User: Which surface of the target, a thioesterase domain-containing protein from Campylobacterota, does this 85-residue minibinder cover?

Target: MKIRVYYEDTDAGGVVYHTNYIKYCERARSDLFFAKGLSPVINDTHFVVSELECKFYKPAKLGDILEVKTALIEIKNASLLLEQTIYKESEKIFEMQIKLGFVDTNGKITKIPDELKTIFN

Starting binder: MEKIIEILEAEQANGEVSLELRIVEVDGKLYLEHYIRIRSRNIDPSKLLEYGPSLTEGMSLEEAQKRMDEFLEAFSKYGEFEVLN

Computed backbone of the complex, before any changes:
């Protein structure tokens, strides 16, 4: 997934805020569902972040074009482990491992619908 | 080739958030790398990382050290951290 850095993503110094790298990754993984005509939310059940490890290497700046790559590491009945990496001109500037749990409206862990797992086929 | 100049490691007492900050040199330029791990559903990563110092490049060693301290200070707002050296 390719993303352009816009002014709203940057601090006063023209550099992308840390939170926006996580936001770019969220957009990229949601897009895996949307590209197959699916949604990560079904009947008010949805994914939540349970564990995240981020490595910030180098800044992105206003006008940069970034590429977000998402890879499946592990899928379980009620959780996903993904590796997401952001590149600027083929240079890795950010990487993240993120564990997502699937929950109902009460926050209770529930099984990921098999339909949603098809985005990794 | 990356050369590590300085490392700061810190962890919350409850083990839910840990930080590793590195001043590294690549081709004569200094960078401040941030490694952050969050193990909790009760911590919003976006809020935790909000308003922390941004990454920069081409800084002096003194400037990199100052940003490292500022980043740790910003994170201290979300709980007590113990520096592990």
């Amino acid at each position: 997934m390719k993303i352009r850095v816009y002014y709203e993503d940057t601090d006063a110094g023209g550099v992308v805020y840390h939170t926006n790298y996580i936001k770019y990754c969220e957009r990229a993984r949601s897009d895996l569902f949307f590209a197959k005509g699916l949604s990560p939310v079904i009947n008010d059940t949805h994914f939540v972040v349970s564990e995240l490890e981020c490595k910030f290497y180098k800044p992105a700046k206003l006008g940069d074009i970034l590429e977000v790559k998402t890879a499946l590491i592990e899928i379980k009945n009620a959780s996903l482990l993904l590796e997401q990496t952001i590149y600027k001109e083929s240079e890795k500037i950010f990487e993240m491992q993120i564990k997502l749990g699937f929950v109902d409206t009460n926050g209770k862990i529930t099984k990921i619908p098999d339909e949603l797992k098809t985005i990794f086929n | 080739m990356e050369k590590i100049i300085e490392i700061l490691e810190a962890e919350q007492a409850n083990g839910e958030v840990s930080l590793e900050l590195r001043i590294v040199e690549v081709d004569g330029k200094l960078y401040l790398e941030h490694y952050i791990r969050i193990r909790s559903r009760n911590i919003d990563p976006s809020k935790l990382l909000e308003y922390g110092p941004s990454l920069t490049e081409g800084m002096s060693l003194e400037e990199a050290q100052k940003r490292m301290d500022e980043f740790l200070e910003a994170f201290s707002k979300y709980g007590e951290f113990e520096v592990l050296n």

Reply: It covers an exposed strand and a neighbouring helix. Binder strand 3 and the following loop form backbone hydrogen bonds with target S50, L52, C54 and F56, while binder helix 1 lies against target I22. All structures here are computed, and each outcome reflects how a structure prediction model rates the interface, not a measurement.

User: What happens with H34→G in binder strand 3?

Reply: H34 rests against target H18 and F56, hydrogen bonding to H18 and pairing with the F56 backbone. With glycine, predicted binding is reduced, and the model cannot place the binder reliably. Glycine probably both removes the ring's contacts and loosens the strand. The starting design remains the current lead.

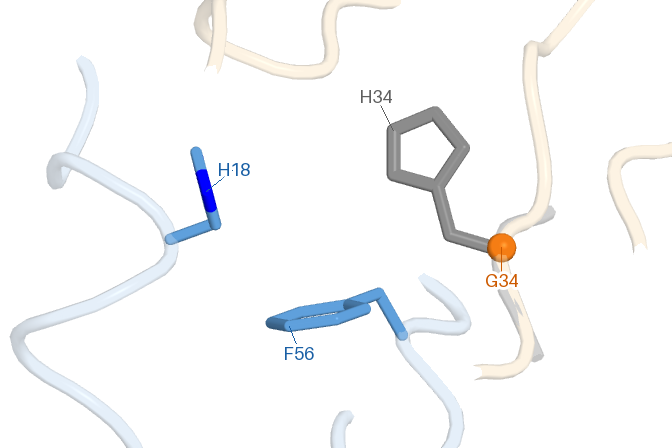
H34→G near target H18 and F56, with the old side chain gray, the new residue orange and target residues blue. Each close-up shows one of several predicted models, with close polar atoms joined by dashes; the text goes by what most predictions agree on, which may be fewer bonds.

User: And S46→Y, in binder helix 1?

Reply: S46 only grazes target T19. The modelled interaction gets stronger, making this candidate the current lead. Tyrosine lies across target T19, I22 and K23 and hydrogen bonds to E26, though binder R39 leaves target E51. The ring seems to fill space that serine cannot reach.

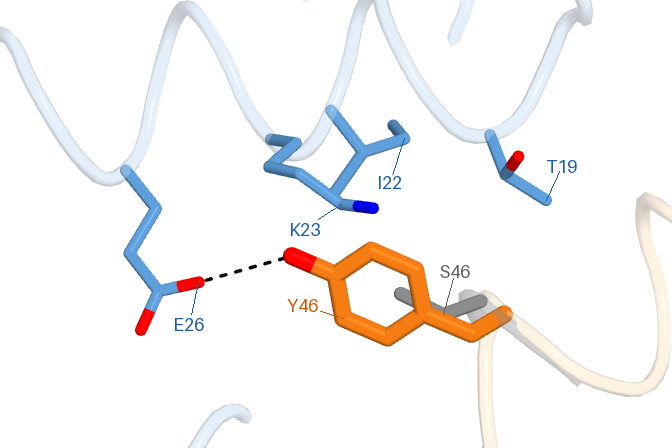
S46→Y beside target T19, I22, K23 and E26.

User: What about Y35→F, R37→K and S54→A together?

Reply: In strand 3, Y35 touches target K55 and Y57, and R37 forms a salt bridge with target E53. Loop residue S54 hydrogen bonds to target D11 and touches V15. Predicted binding is essentially unchanged, so the current lead stays. F35 and K37 preserve the packing, but the salt bridge and the D11 bond disappear, suggesting that neither is essential.

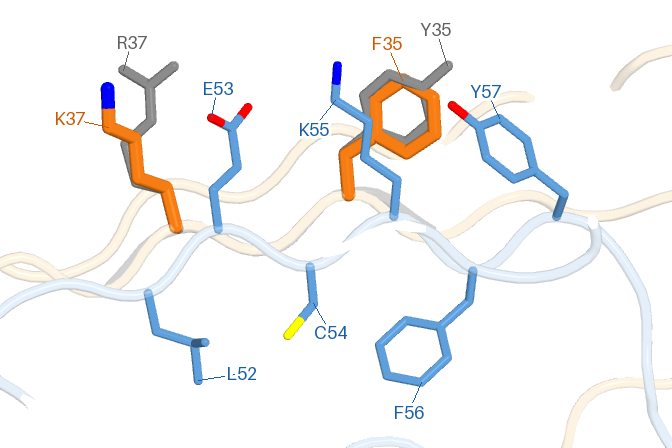
Y35→F and R37→K along target residues L52 to Y57.

User: How does E50→G in helix 1 fare?

Reply: Binder E50 has only marginal contact with target T19. The candidate underperforms in silico and is dropped. Glycine's contact is just as faint, and binder S54 loses its packing against target V15. The contacts explain little, but glycine may destabilize the helix.

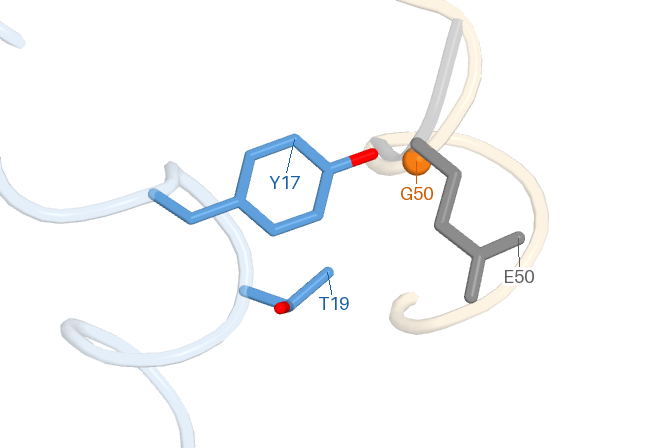
E50→G near target Y17 and T19.

User: Suppose E33→F, I38→R and E57→W are combined?

Reply: On strand 3, E33 touches target Y57, while I38 meets target L52 through both backbone and side chain. Loop residue E57 touches target P59 and forms a salt bridge with K61. This is a far poorer predicted binder, with no dependable placement, and it is discarded. A charge beside hydrophobic L52 or the missing salt bridge could contribute, but the effects cannot be separated.

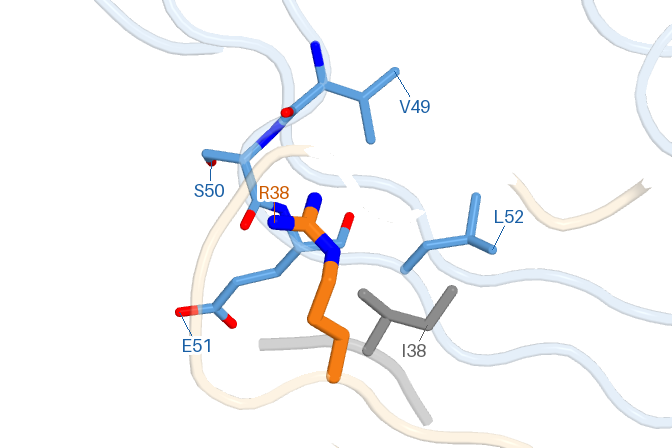
I38→R laid onto the current lead's pose, with target V49, S50, E51 and L52.

User: What do E33→R, R37→V and R41→L do together?

Reply: Binder E33 leans on target Y57, and R37 pairs with target E53. Loop residue R41 touches target S50 and hydrogen bonds to the G107 backbone. Predicted binding is greatly reduced, so the current lead stands. The model finds no convincing arrangement, perhaps because contacts change all along the paired strand at once.

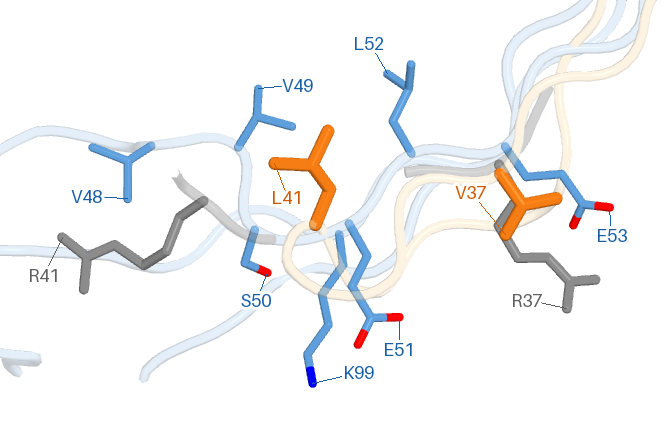
R41→L and R37→V overlaid on the current lead's pose, with target V48 to E53 and K99.

User: And I38→M alone?

Reply: Binder I38 sits against target L52 and bonds to its backbone. Methionine outperforms it in silico and enters the current lead. It keeps both contacts and also reaches target V49, plausibly because a longer, flexible hydrophobic chain fits this patch. Binder R39 regains target E51 and binder P45 meets V49, while Y46 loses target T19.

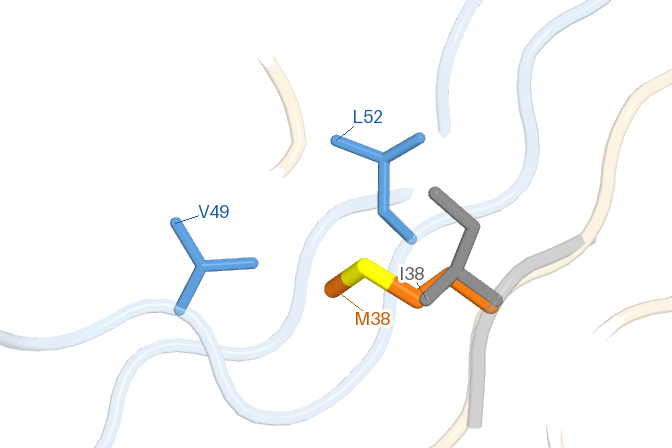
I38→M with target V49 and L52.

User: What follows from Y35→E in strand 3?

Reply: Y35 lies over target K55 and Y57. The modelled interaction gets much weaker, and tyrosine stays. Glutamate touches target K55 but also E53, where the like charges probably repel. The interface shifts too: binder H34 loses its bond to target H18, R41 leaves target S50 and G107, and binder N42 and I43 engage target V48 and V49.

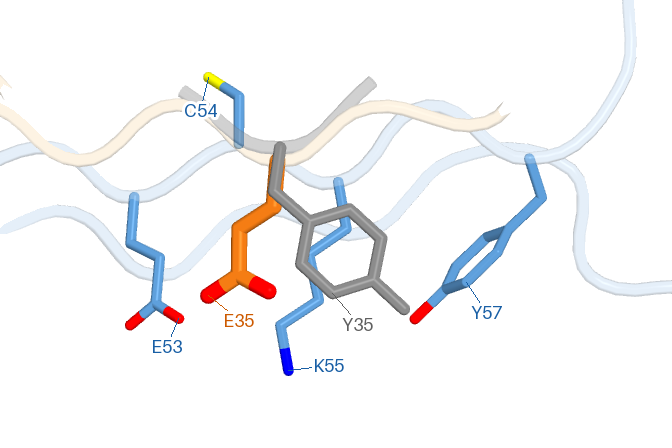
Y35→E among target E53, C54, K55 and Y57.

User: How about Y35→H?

Reply: The same contacts with target K55 and Y57 are at stake. Predicted binding is about the same, and the replacement is not carried forward. Histidine holds only K55, which suggests that this position can do without Y57 and that glutamate's problem is its charge.

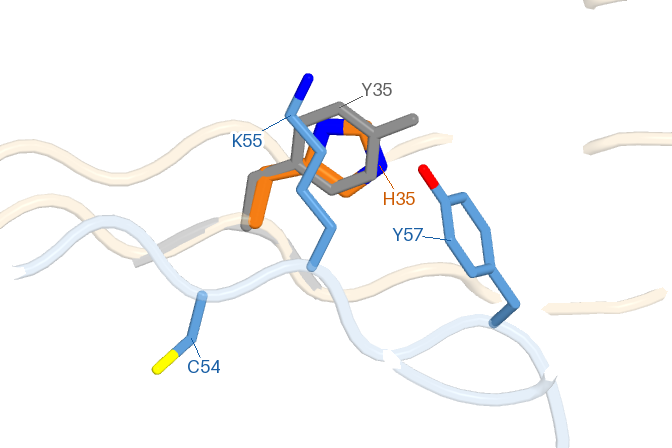
Y35→H beside target C54, K55 and Y57.

User: What does S54→P do in the loop after binder helix 1?

Reply: S54 hydrogen bonds to target D11. With proline, the candidate is more likely to bind, by the model, and becomes the current lead. Proline gives up that bond and merely brushes target D11, V15, V16 and H18. Contacts do not account for the gain; its ring may hold the loop in a suitable shape.

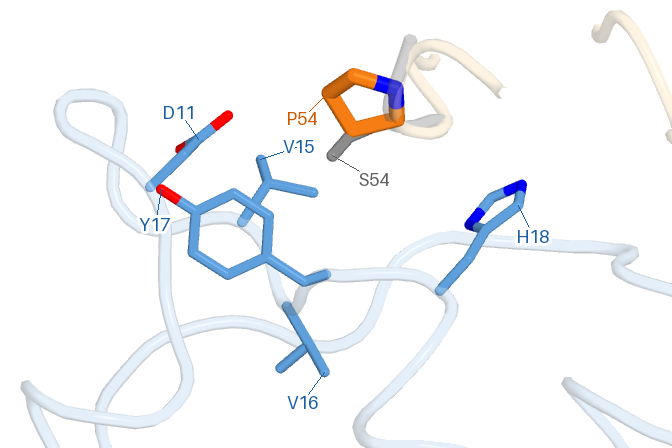
S54→P near target D11, V15, V16, Y17 and H18.

User: With that proline in place, what does Y35→E do?

Reply: Y35 still rests on target K55 and Y57. Predicted binding is again sharply reduced, and the candidate is set aside. Glutamate keeps K55 but sits near target E53, again pointing to repulsion. Binder R41 lets go as N42 and I43 engage, and this time Y46 loses its bond to target E26.

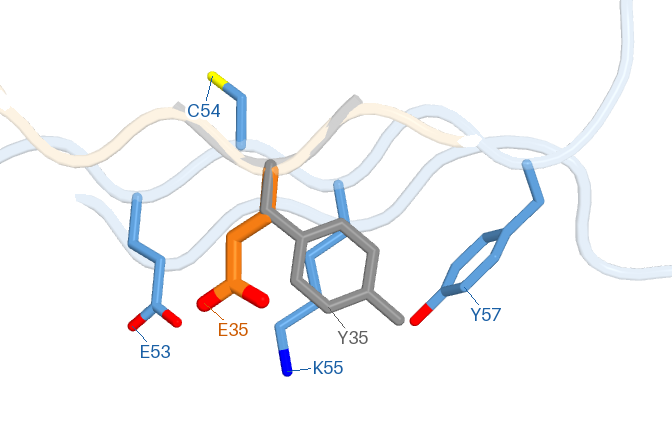
Y35→E in the proline-containing binder, with target E53, C54, K55 and Y57.

User: What about R39→Y, P53→L and F71→Q?

Reply: Binder loop residue R39 touches target E51, while loop residue P53 and F71 of helix 2 hardly reach target H18. Predicted binding is improved, and all three join the current lead. Y39 only skims target S50 and E51, L53 skims H18, and Q71 has no consistent contact. Elsewhere, binder I36 gains target F56 and Y46 regains target T19. The benefit may be indirect, and no single replacement can be credited.

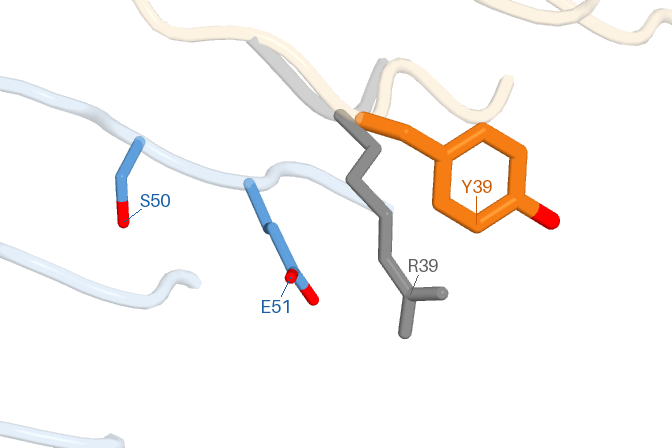
R39→Y next to target S50 and E51.

User: And Y35→R, I36→V and M38→Q, all in strand 3?

Reply: Y35 covers target K55 and Y57, I36 bonds to the target C54 backbone and touches F56, and M38 pairs with and leans on target L52. By the model, this candidate is far less likely to bind, so it is dropped. Its placement is uncertain. Arginine near positive K55 and polar glutamine against L52 are both possible causes.

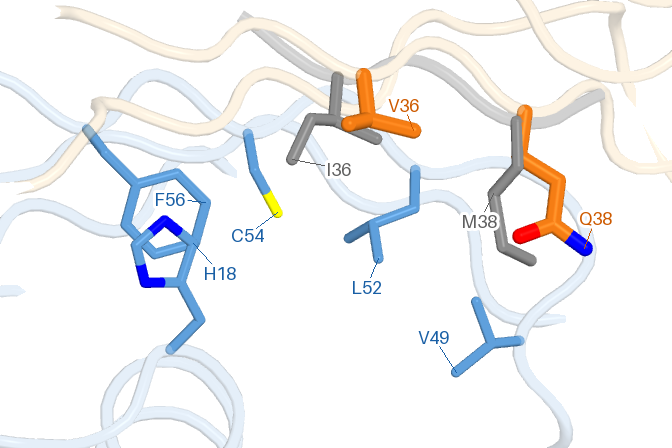
I36→V and M38→Q superimposed on the current lead's pose, with target H18, V49, L52, C54 and F56.

User: What happens with E33→V by itself?

Reply: Binder E33 lies against target Y57. The candidate underperforms badly in silico, and glutamate stays. Valine still touches Y57, but binder Y35 moves from Y57 to target E53, P45 loses target I22, and Y46 loses its bond to target E26. The local contact does not explain so large a drop; the binder may be seated differently.

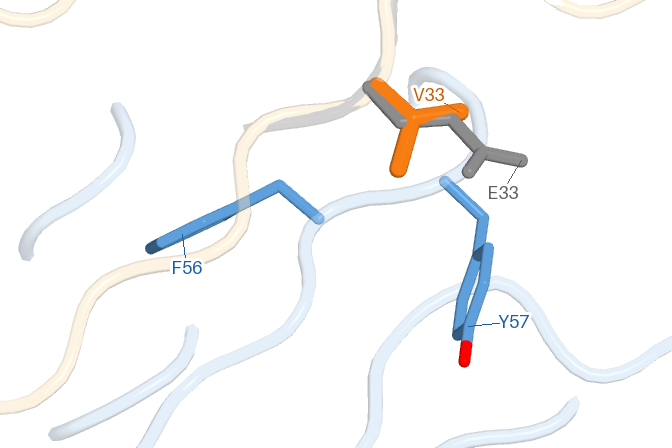
E33→V beside target F56 and Y57.

User: And I36→V by itself?

Reply: I36 pairs with the target C54 backbone and contacts F56. The modelled interaction holds about steady, and the current lead keeps isoleucine. The shorter valine retains the backbone bond but loses F56, so the pairing probably matters more. This replacement alone seems unlikely to explain the earlier loss with Y35→R and M38→Q.

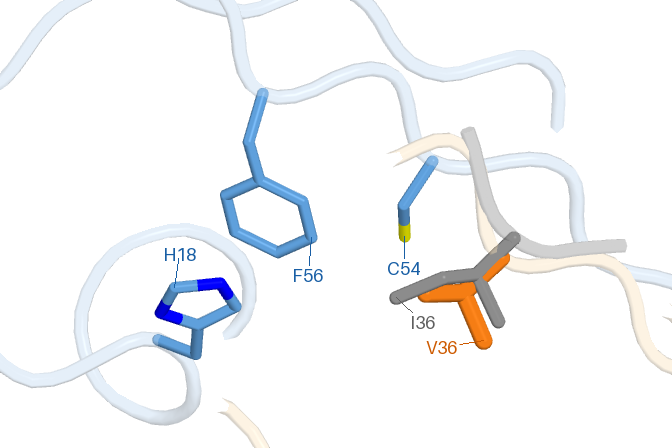
I36→V with target H18, C54 and F56.

User: How does L55→M in the binder loop fare?

Reply: L55 nestles among target H18, F56, K58 and P59. Methionine makes a poorer predicted binder and is not kept. It trades H18 for target Y57, while binder E50 gains target T19 and binder P54 gains target D11 and Y17. Leucine's branched shape may fit this hollow in a way that added contacts cannot make up for.

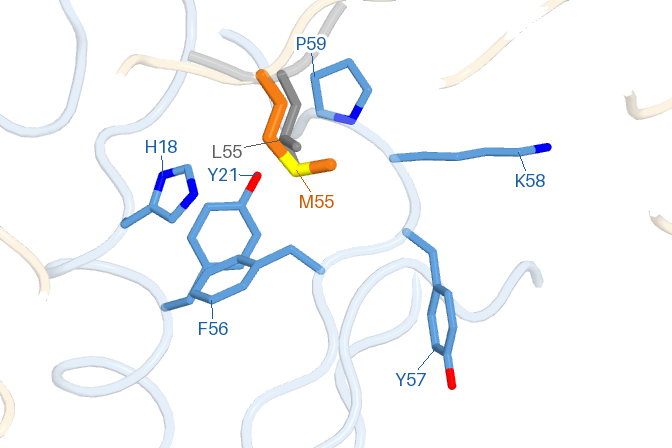
L55→M amid target H18, Y21, F56, Y57, K58 and P59.

User: Which design comes out best overall?

Reply: The one carrying I38→M, R39→Y, S46→Y, P53→L, S54→P and F71→Q. It is a far better predicted binder than the start, with a confidently modelled interface.

Final binder: MEKIIEILEAEQANGEVSLELRIVEVDGKLYLEHYIRMYSRNIDPYKLLEYGLPLTEGMSLEEAQKRMDEQLEAFSKYGEFEVLN

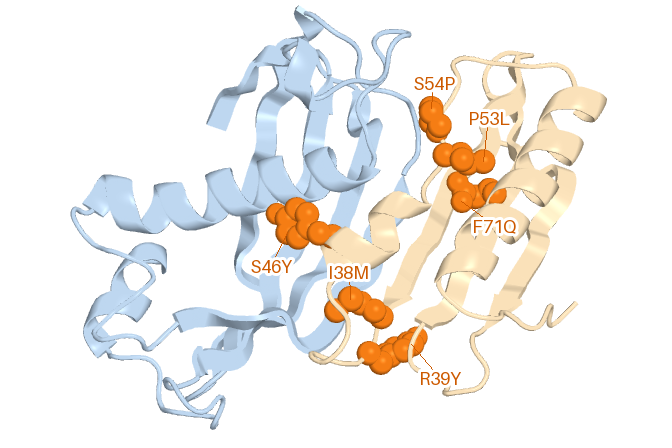
The final complex, with the target pale blue, the binder pale orange and side chains that differ from the start as orange spheres.

User: What does this target want from a binder?

Reply: The predictions favor backbone pairing from binder positions 34, 36, 38 and 40 to target F56, C54, L52 and S50. Along that stretch of the binder they favor glutamate at 33, histidine at 34, a ring at 35, isoleucine or valine at 36, and methionine at 38. Beside it, they favor tyrosine at 46 spanning the target helix, proline at 54, and leucine at 55 against target H18 and F56.

They disfavor a negative charge at binder position 35 near target E53, glycine at binder positions 34 or 50, valine at 33 and methionine at 55. Polar or charged side chains at 38 also look risky, although that evidence comes only from combined replacements.